Engineer: The target is a helix-turn-helix DNA binding domain protein from unclassified Caudoviricetes.

Target sequence: MSKPRMFTGRILRAAMALTNVTQKELAHAGSISVSSVKIMCSHANSDMLFGKRGGQSHTDMLDFLESLGVVVGADRVIYTKGNPPRFDNVDYMSLADQIVDQYALGNKADAAHLMSGLSAEGSATVTTYLCERMKPHDVRRLFTIVSFL

Starting minibinder: MSDEERDDEEFLRILERYYRLVREIEEAGLSPYEVRRRRLALAARLFAALQAVAERAARRARRR

Backbone model:
Amino acid sequence: MSKPRMFTGRILRAAMALTNVTQKELAHAGSISVSSVKIMCSHANSDMLFGKRGGQSHTDMLDFLESLGVVVGADRVIYTKGNPPRFDNVDYMSLADQIVDQYALGNKADAAHLMSGLSAEGSATVTTYLCERMKPHDVRRLFTIVSFL
Amino acid sequence: MSDEERDDEEFLRILERYYRLVREIEEAGLSPYEVRRRRLALAARLFAALQAVAERAARRARRR
């Protein structure tokens, strides 16, 4: 279990502004209500220190923000260059599992169609999961089927 | 050696290179941000390389 990560409302607002993250997106990342995020971000709580008791929701929020190009400390935010692309809503690990399941059932065309329409980042990410879960021969055959589409 | 076997061997070499480079990144003592950025770049290169092998195989199949 990692140590709790502390932050103030001022720090949270700064990190969100630097990453262009909305309150709804942050609430989703932390599996908490938008109202909870709004309260933490309010000007009345600019100096209030959150995270003292530690919580997976707060860790998840900060991890999400840091995945987008900041480092969040207790009393500062350090913006890093080269922000990664924002995540889309697709759960790529779940999608990779569905592809593997369809392929294993013999539904190879269905597996290939699940890969279609992904962004460049999505395709790359799903590919890494497929390579971890399937034999190389099967991944190659799947990619060949995709090339016919 | 068949075309399919040759393609499988090329696929395997691409994967082995990818995993070696990932290991080097993870062992380099980089920040979590730099690790993520470099892993994403490697993933993109992996996808492109595998796609190229697959596209070549698909072209051969269409000619036959």

Analyst: Every structure and outcome we discuss is a computed prediction rather than an experimental measurement.

Engineer: Would L40H/L50Y hurt the binder's grip on the target?

Analyst: Yes, predicted binding weakens sharply, and no reliable pose emerges. In the starting design, L50 rests against target F143, while L40 only grazes target E121 and T125. Tyrosine may crowd that hydrophobic contact, but either change could be responsible. The starting design remains our template.

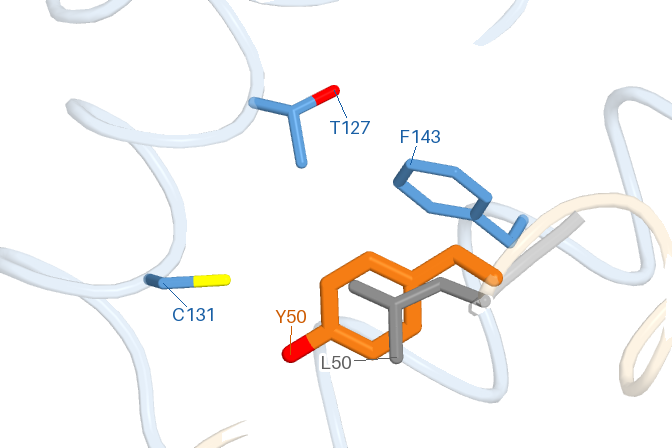
L50Y overlaid on the template's pose near target T127, C131 and F143, with the old side chain gray, the new one orange and target residues blue. Here and below, any dashes link polar atoms that lie close in one sampled model; the text goes by what most predictions agree on, which may be fewer bonds.

Engineer: Does F11Y/A43K improve affinity?

Analyst: No, predicted affinity drops steeply, leaving no trustworthy pose. The template's F11 lies against target V139 and R140, and its A43 against target A124. An added hydroxyl or a long, charged lysine may fit poorly there.

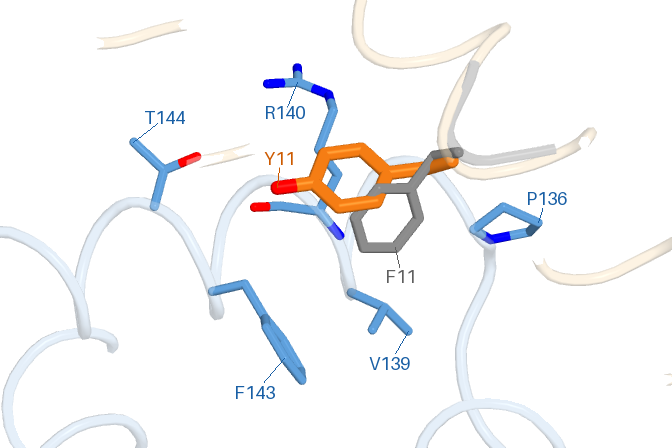
F11Y overlaid on the template's pose near target V139, R140 and F143.

Engineer: Is binding diminished in the F11Y/L46Q variant?

Analyst: Yes, greatly diminished in the prediction, with placement uncertain. Binder L46 normally meets target T127. Both changes add polarity to packing side chains, which could make burying them costly.

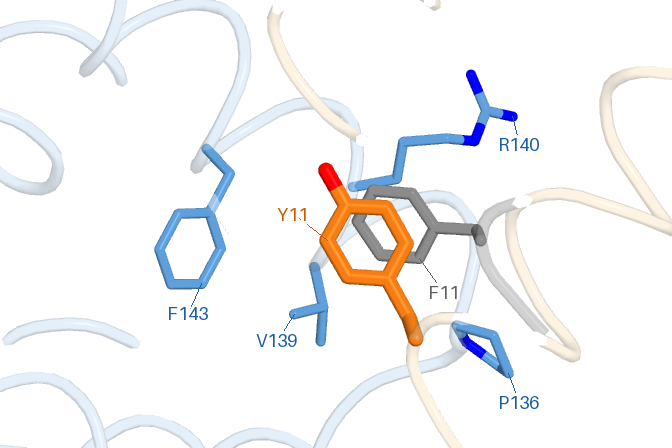
F11Y beside target P136, V139, R140 and F143.

Engineer: Would you expect Y18M/F47Y to help the binder engage?

Analyst: No, I expect it to hinder engagement severely, and there is no dependable pose. The template's F47 contacts target S123, A124 and F143, whereas its Y18 just brushes target T128. This pair alone cannot tell us which change matters.

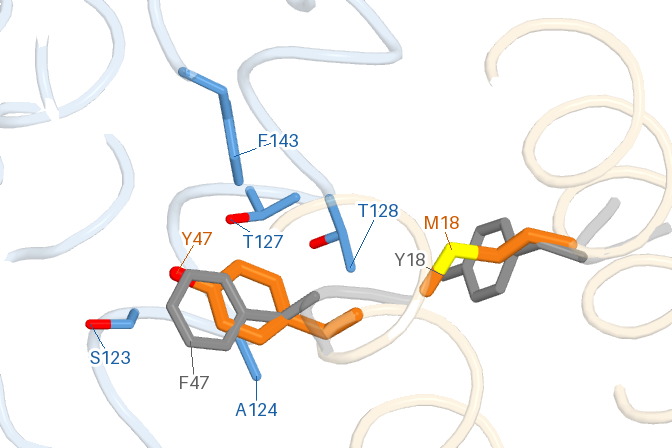
Y18M/F47Y overlaid on the template's pose near target S123, A124, T128 and F143.

Engineer: Would Y33H/E55N hurt the grip?

Analyst: No, predicted binding holds steady. Binder position 33 loses its packing against target K81. Meanwhile, N55 turns a marginal contact with target S147 into a hydrogen bond, and binder L40 settles against target E121. These effects may cancel or simply be small, and neither change is kept.

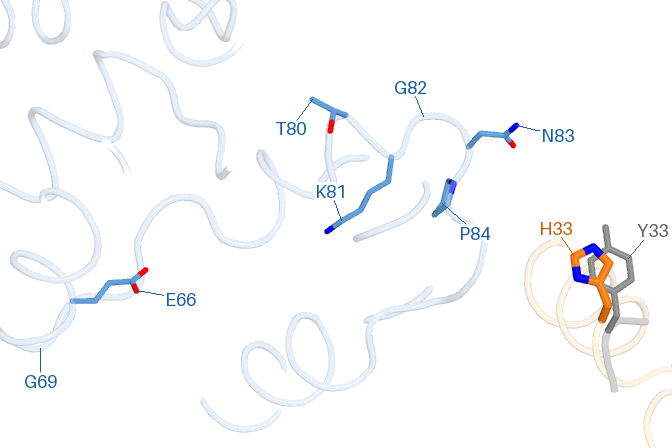
Y33H near target T80, K81 and P84.

Engineer: Does E4W/L15Y raise affinity?

Analyst: No, computed affinity falls a long way, without a credible pose. Tryptophan cannot make binder E4's salt bridge to target R140, and tyrosine may be too bulky where binder L15 meets target C131 and P136.

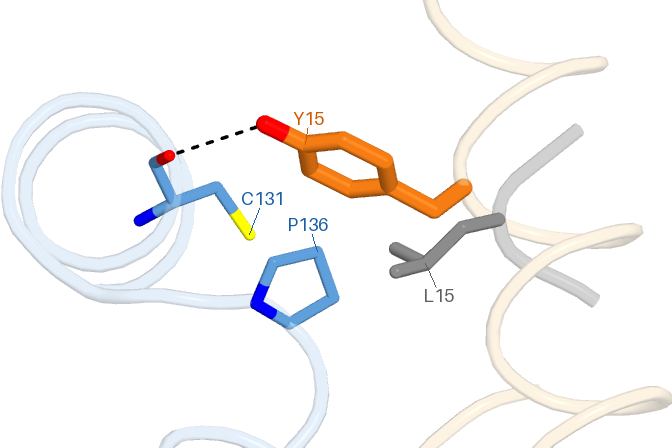
L15Y beside target C131 and P136.

Engineer: Is binding diminished with D8N/L46Y?

Analyst: Yes, modelled binding is much diminished, and the pose is unresolved. The template's D8 hydrogen-bonds to target H137 and forms a salt bridge with target R140. Asparagine removes that charge, while Y46 may crowd target T127.

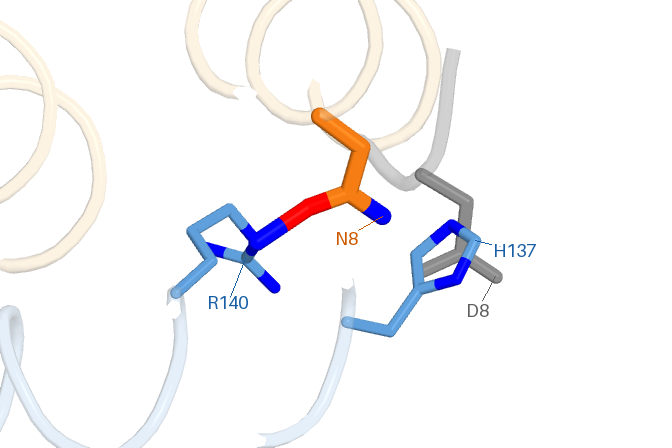
D8N beside target H137 and R140.

Engineer: Would you expect Y33I/F47Y to help?

Analyst: No, predicted engagement seems unaffected, so the template stays. Binder position 33 trades target K81 for A29 and F64, and Y47 keeps phenylalanine's contacts with target S123, A124 and F143. Tyrosine can apparently fit here, which casts suspicion on Y18M earlier, unless Y33I is compensating.

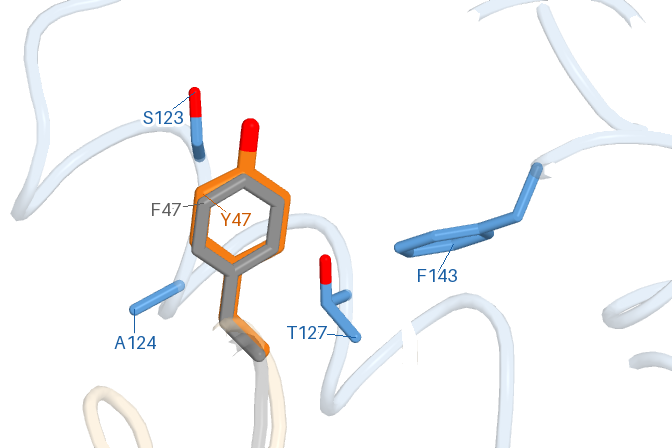
F47Y among target S123, A124, T127 and F143.

Engineer: Would L40M/A44K hurt the grip?

Analyst: No, it is predicted to improve it. Both original side chains hardly reach the target. Now M40 and K44 both press against target E121, and K44 forms a salt bridge with it, although binder F47 loses target A124. Longer reach and complementary charge plausibly help, but their shares are unknown. This variant becomes the template.

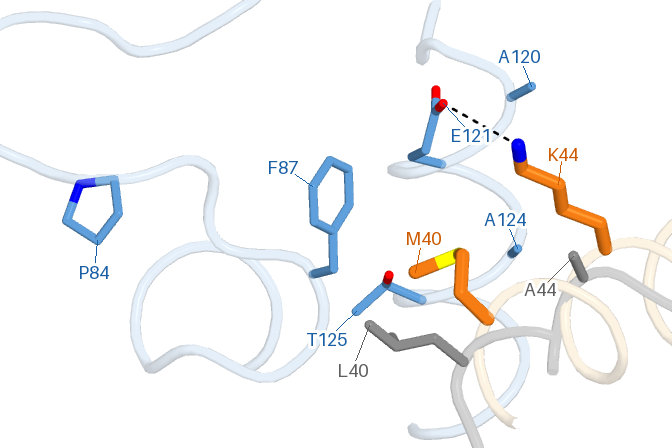
L40M/A44K near target F87, E121, A124 and T125.

Engineer: Does E4T/M40R improve affinity over that template?

Analyst: No, predicted affinity drops sharply. R40 forms a salt bridge with target E121, but binder E4's bridges to target R140 and R141 give way to a faint threonine contact with R140. That loss may matter, or a second positive charge near binder K44 may be a poor substitute for methionine's packing.

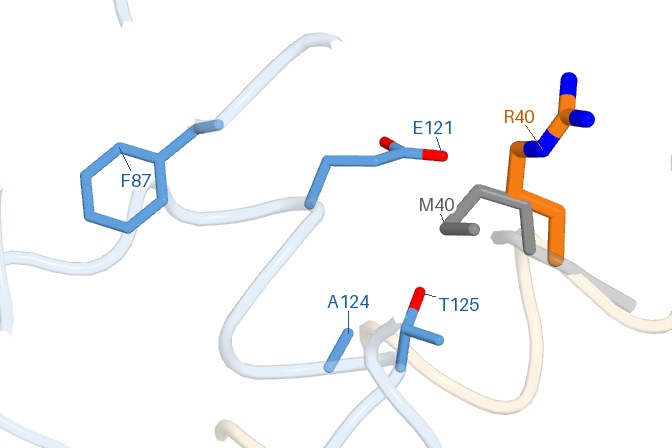
M40R near target F87, E121 and T125.

Engineer: Is binding diminished in D8S/Y18H?

Analyst: Yes, the prediction has it diminished. S8 hydrogen-bonds to target R140 but lacks aspartate's salt bridge and its bond to target H137. Binder D7 also slips off R140, and H18 makes no lasting contact where tyrosine skimmed target T128. The thinner polar network is a plausible cause.

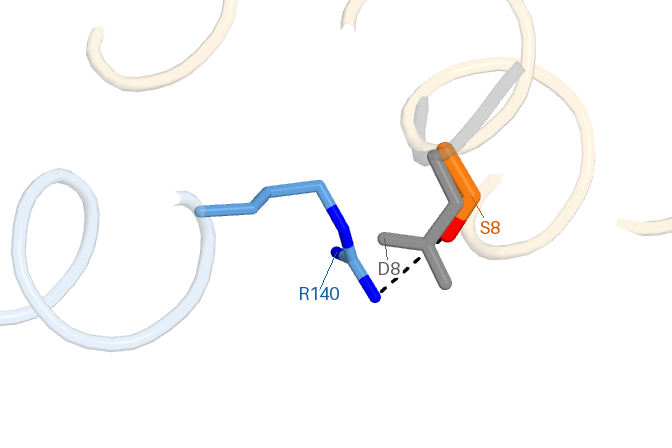
D8S beside target R140.

Engineer: Would you expect Y19F/A54L to aid engagement?

Analyst: No, I expect it to hinder engagement badly, with no convincing pose. The template's small A54 sits against target F143, where leucine may lack room. Binder Y19, which lightly touches target C131 and E132, also loses its hydroxyl.

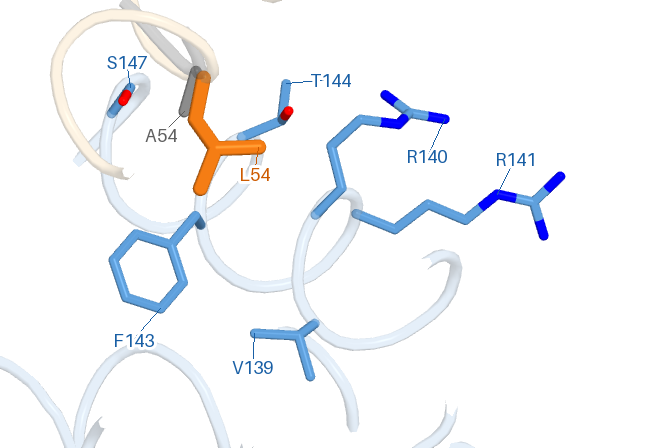
A54L overlaid on the template's pose near target F143, T144 and S147.

Engineer: Would L46K/A57E hurt the grip?

Analyst: Yes, modelled binding weakens greatly, and the binder cannot be placed reliably. Charges arrive where L46 packs against target T127 and A57 grazes target T144. Every variant replacing L46 so far fares poorly, suggesting leucine suits that spot, though each carries a second change.

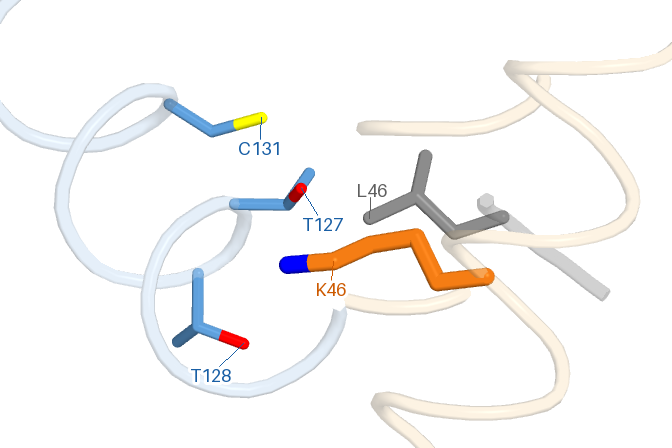
L46K near target T127, T128 and C131.

Engineer: Does M40I/F47Q improve affinity?

Analyst: No, predicted affinity is far lower. I40 still meets target E121, and Q47 hydrogen-bonds to target S123 while touching T127 and F143. However, binder K44 loses its salt bridge and binder L46 loses target T127. The new hydrogen bond may not repay those losses and the missing aromatic ring.

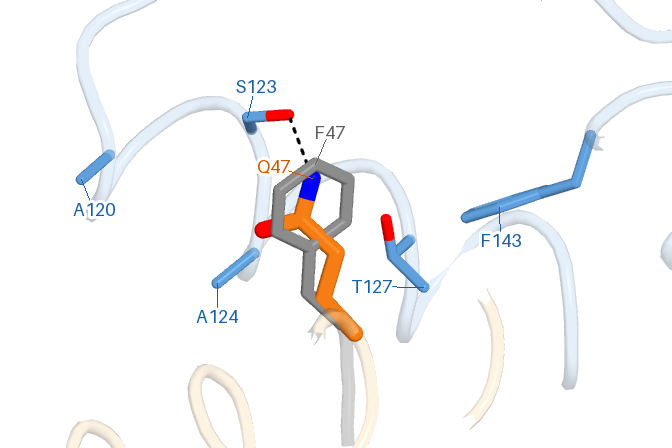
F47Q among target S123, T127 and F143.

Engineer: Is binding diminished with F11Y/A57L?

Analyst: Yes, heavily, according to the prediction. Y11 retains the contacts with target V139 and R140, and L57 reaches target R140 where alanine only brushed T144. The contacts don't explain the drop.

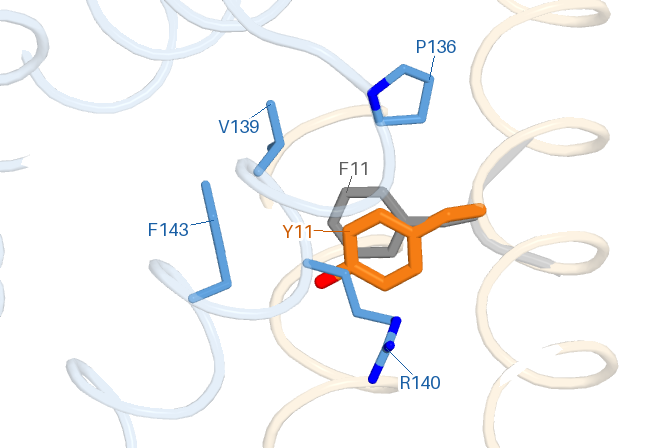
F11Y with target P136, V139, R140 and F143.

Engineer: Would you expect K44Y/A54K to help?

Analyst: No, predicted engagement suffers greatly. Y44 lies against target A120, E121 and A124 but forfeits the salt bridge. K54 keeps target F143 and hydrogen-bonds to the backbone of target V146. The pose shifts, separating binder L46 from target T127, and binder A58 and R62 from target F148. The added bulk may be displacing the second helix.

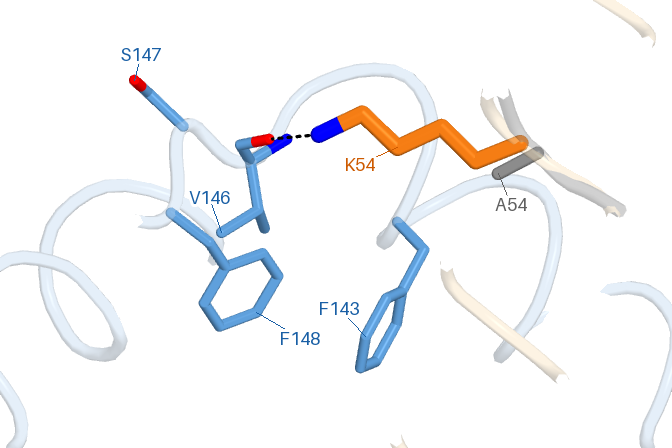
A54K near target F143, V146, S147 and F148.

Engineer: Would F11V/A54G hurt the grip?

Analyst: No, predicted binding improves, and both changes are kept. V11 contacts target P136 in place of V139 and retains R140, while G54 only skims target F143, T144 and S147. Binder L46, F47 and L50 gain packing against target T128, T127 and V139 respectively, although binder E4 loses its salt bridge to R140. Smaller residues may let the helices seat more closely, but neither change can be credited alone.

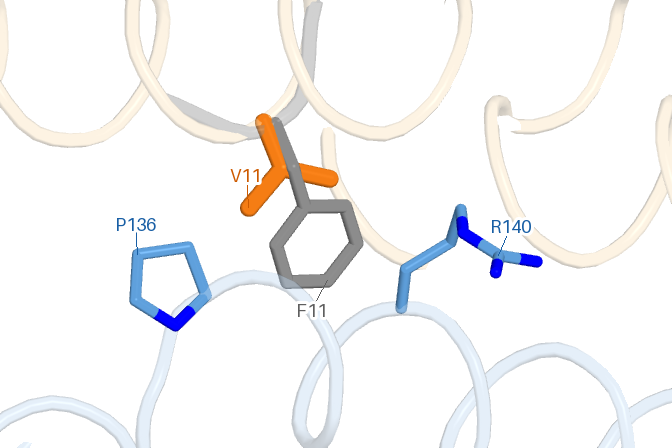
F11V beside target P136 and R140.

Engineer: Which design is best overall?

Analyst: F11V/L40M/A44K/A54G, which has a confidently modelled interface and is predicted to bind far better than the start.

Final sequence: MSDEERDDEEVLRILERYYRLVREIEEAGLSPYEVRRRRMALAKRLFAALQAVGERAARRARRR

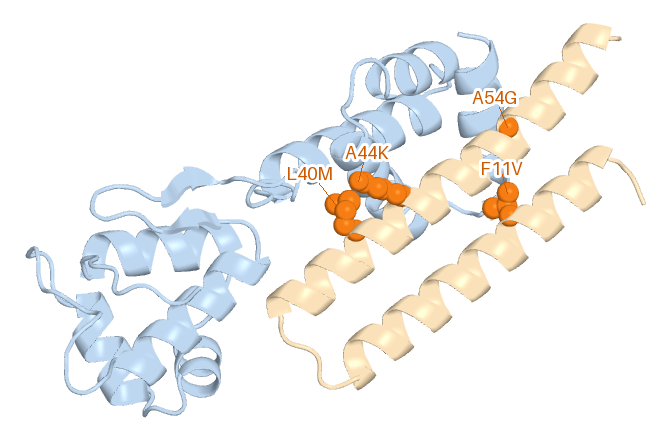
The final complex, with the target pale blue, the binder pale orange and side chains that differ from the start as orange spheres.

Engineer: What does this target want from a binder?

Analyst: The predictions favor a hydrophobic center with complementary charges on either side. Binder L46, F47 and L50 cover the patch around target T127, V139 and F143, with tyrosine apparently tolerable at 47. Binder L15 meets target C131 and P136, while binder A58, A61 and R62 cover target F148.

On one side, they favor aspartate at binder position 8, facing target H137 and R140. Binder E4 lies nearby, though its salt bridge to R140 seems dispensable. On the other, they favor binder M40 and K44 together against target E121. They also prefer the compact binder pair V11 and G54.

They disfavor variants with tyrosine at binder position 11, large residues at 54, polar or charged replacements for L46, glutamine at 47, or no charge at 8 or 44. All those cautions come from paired changes, so each is an inference.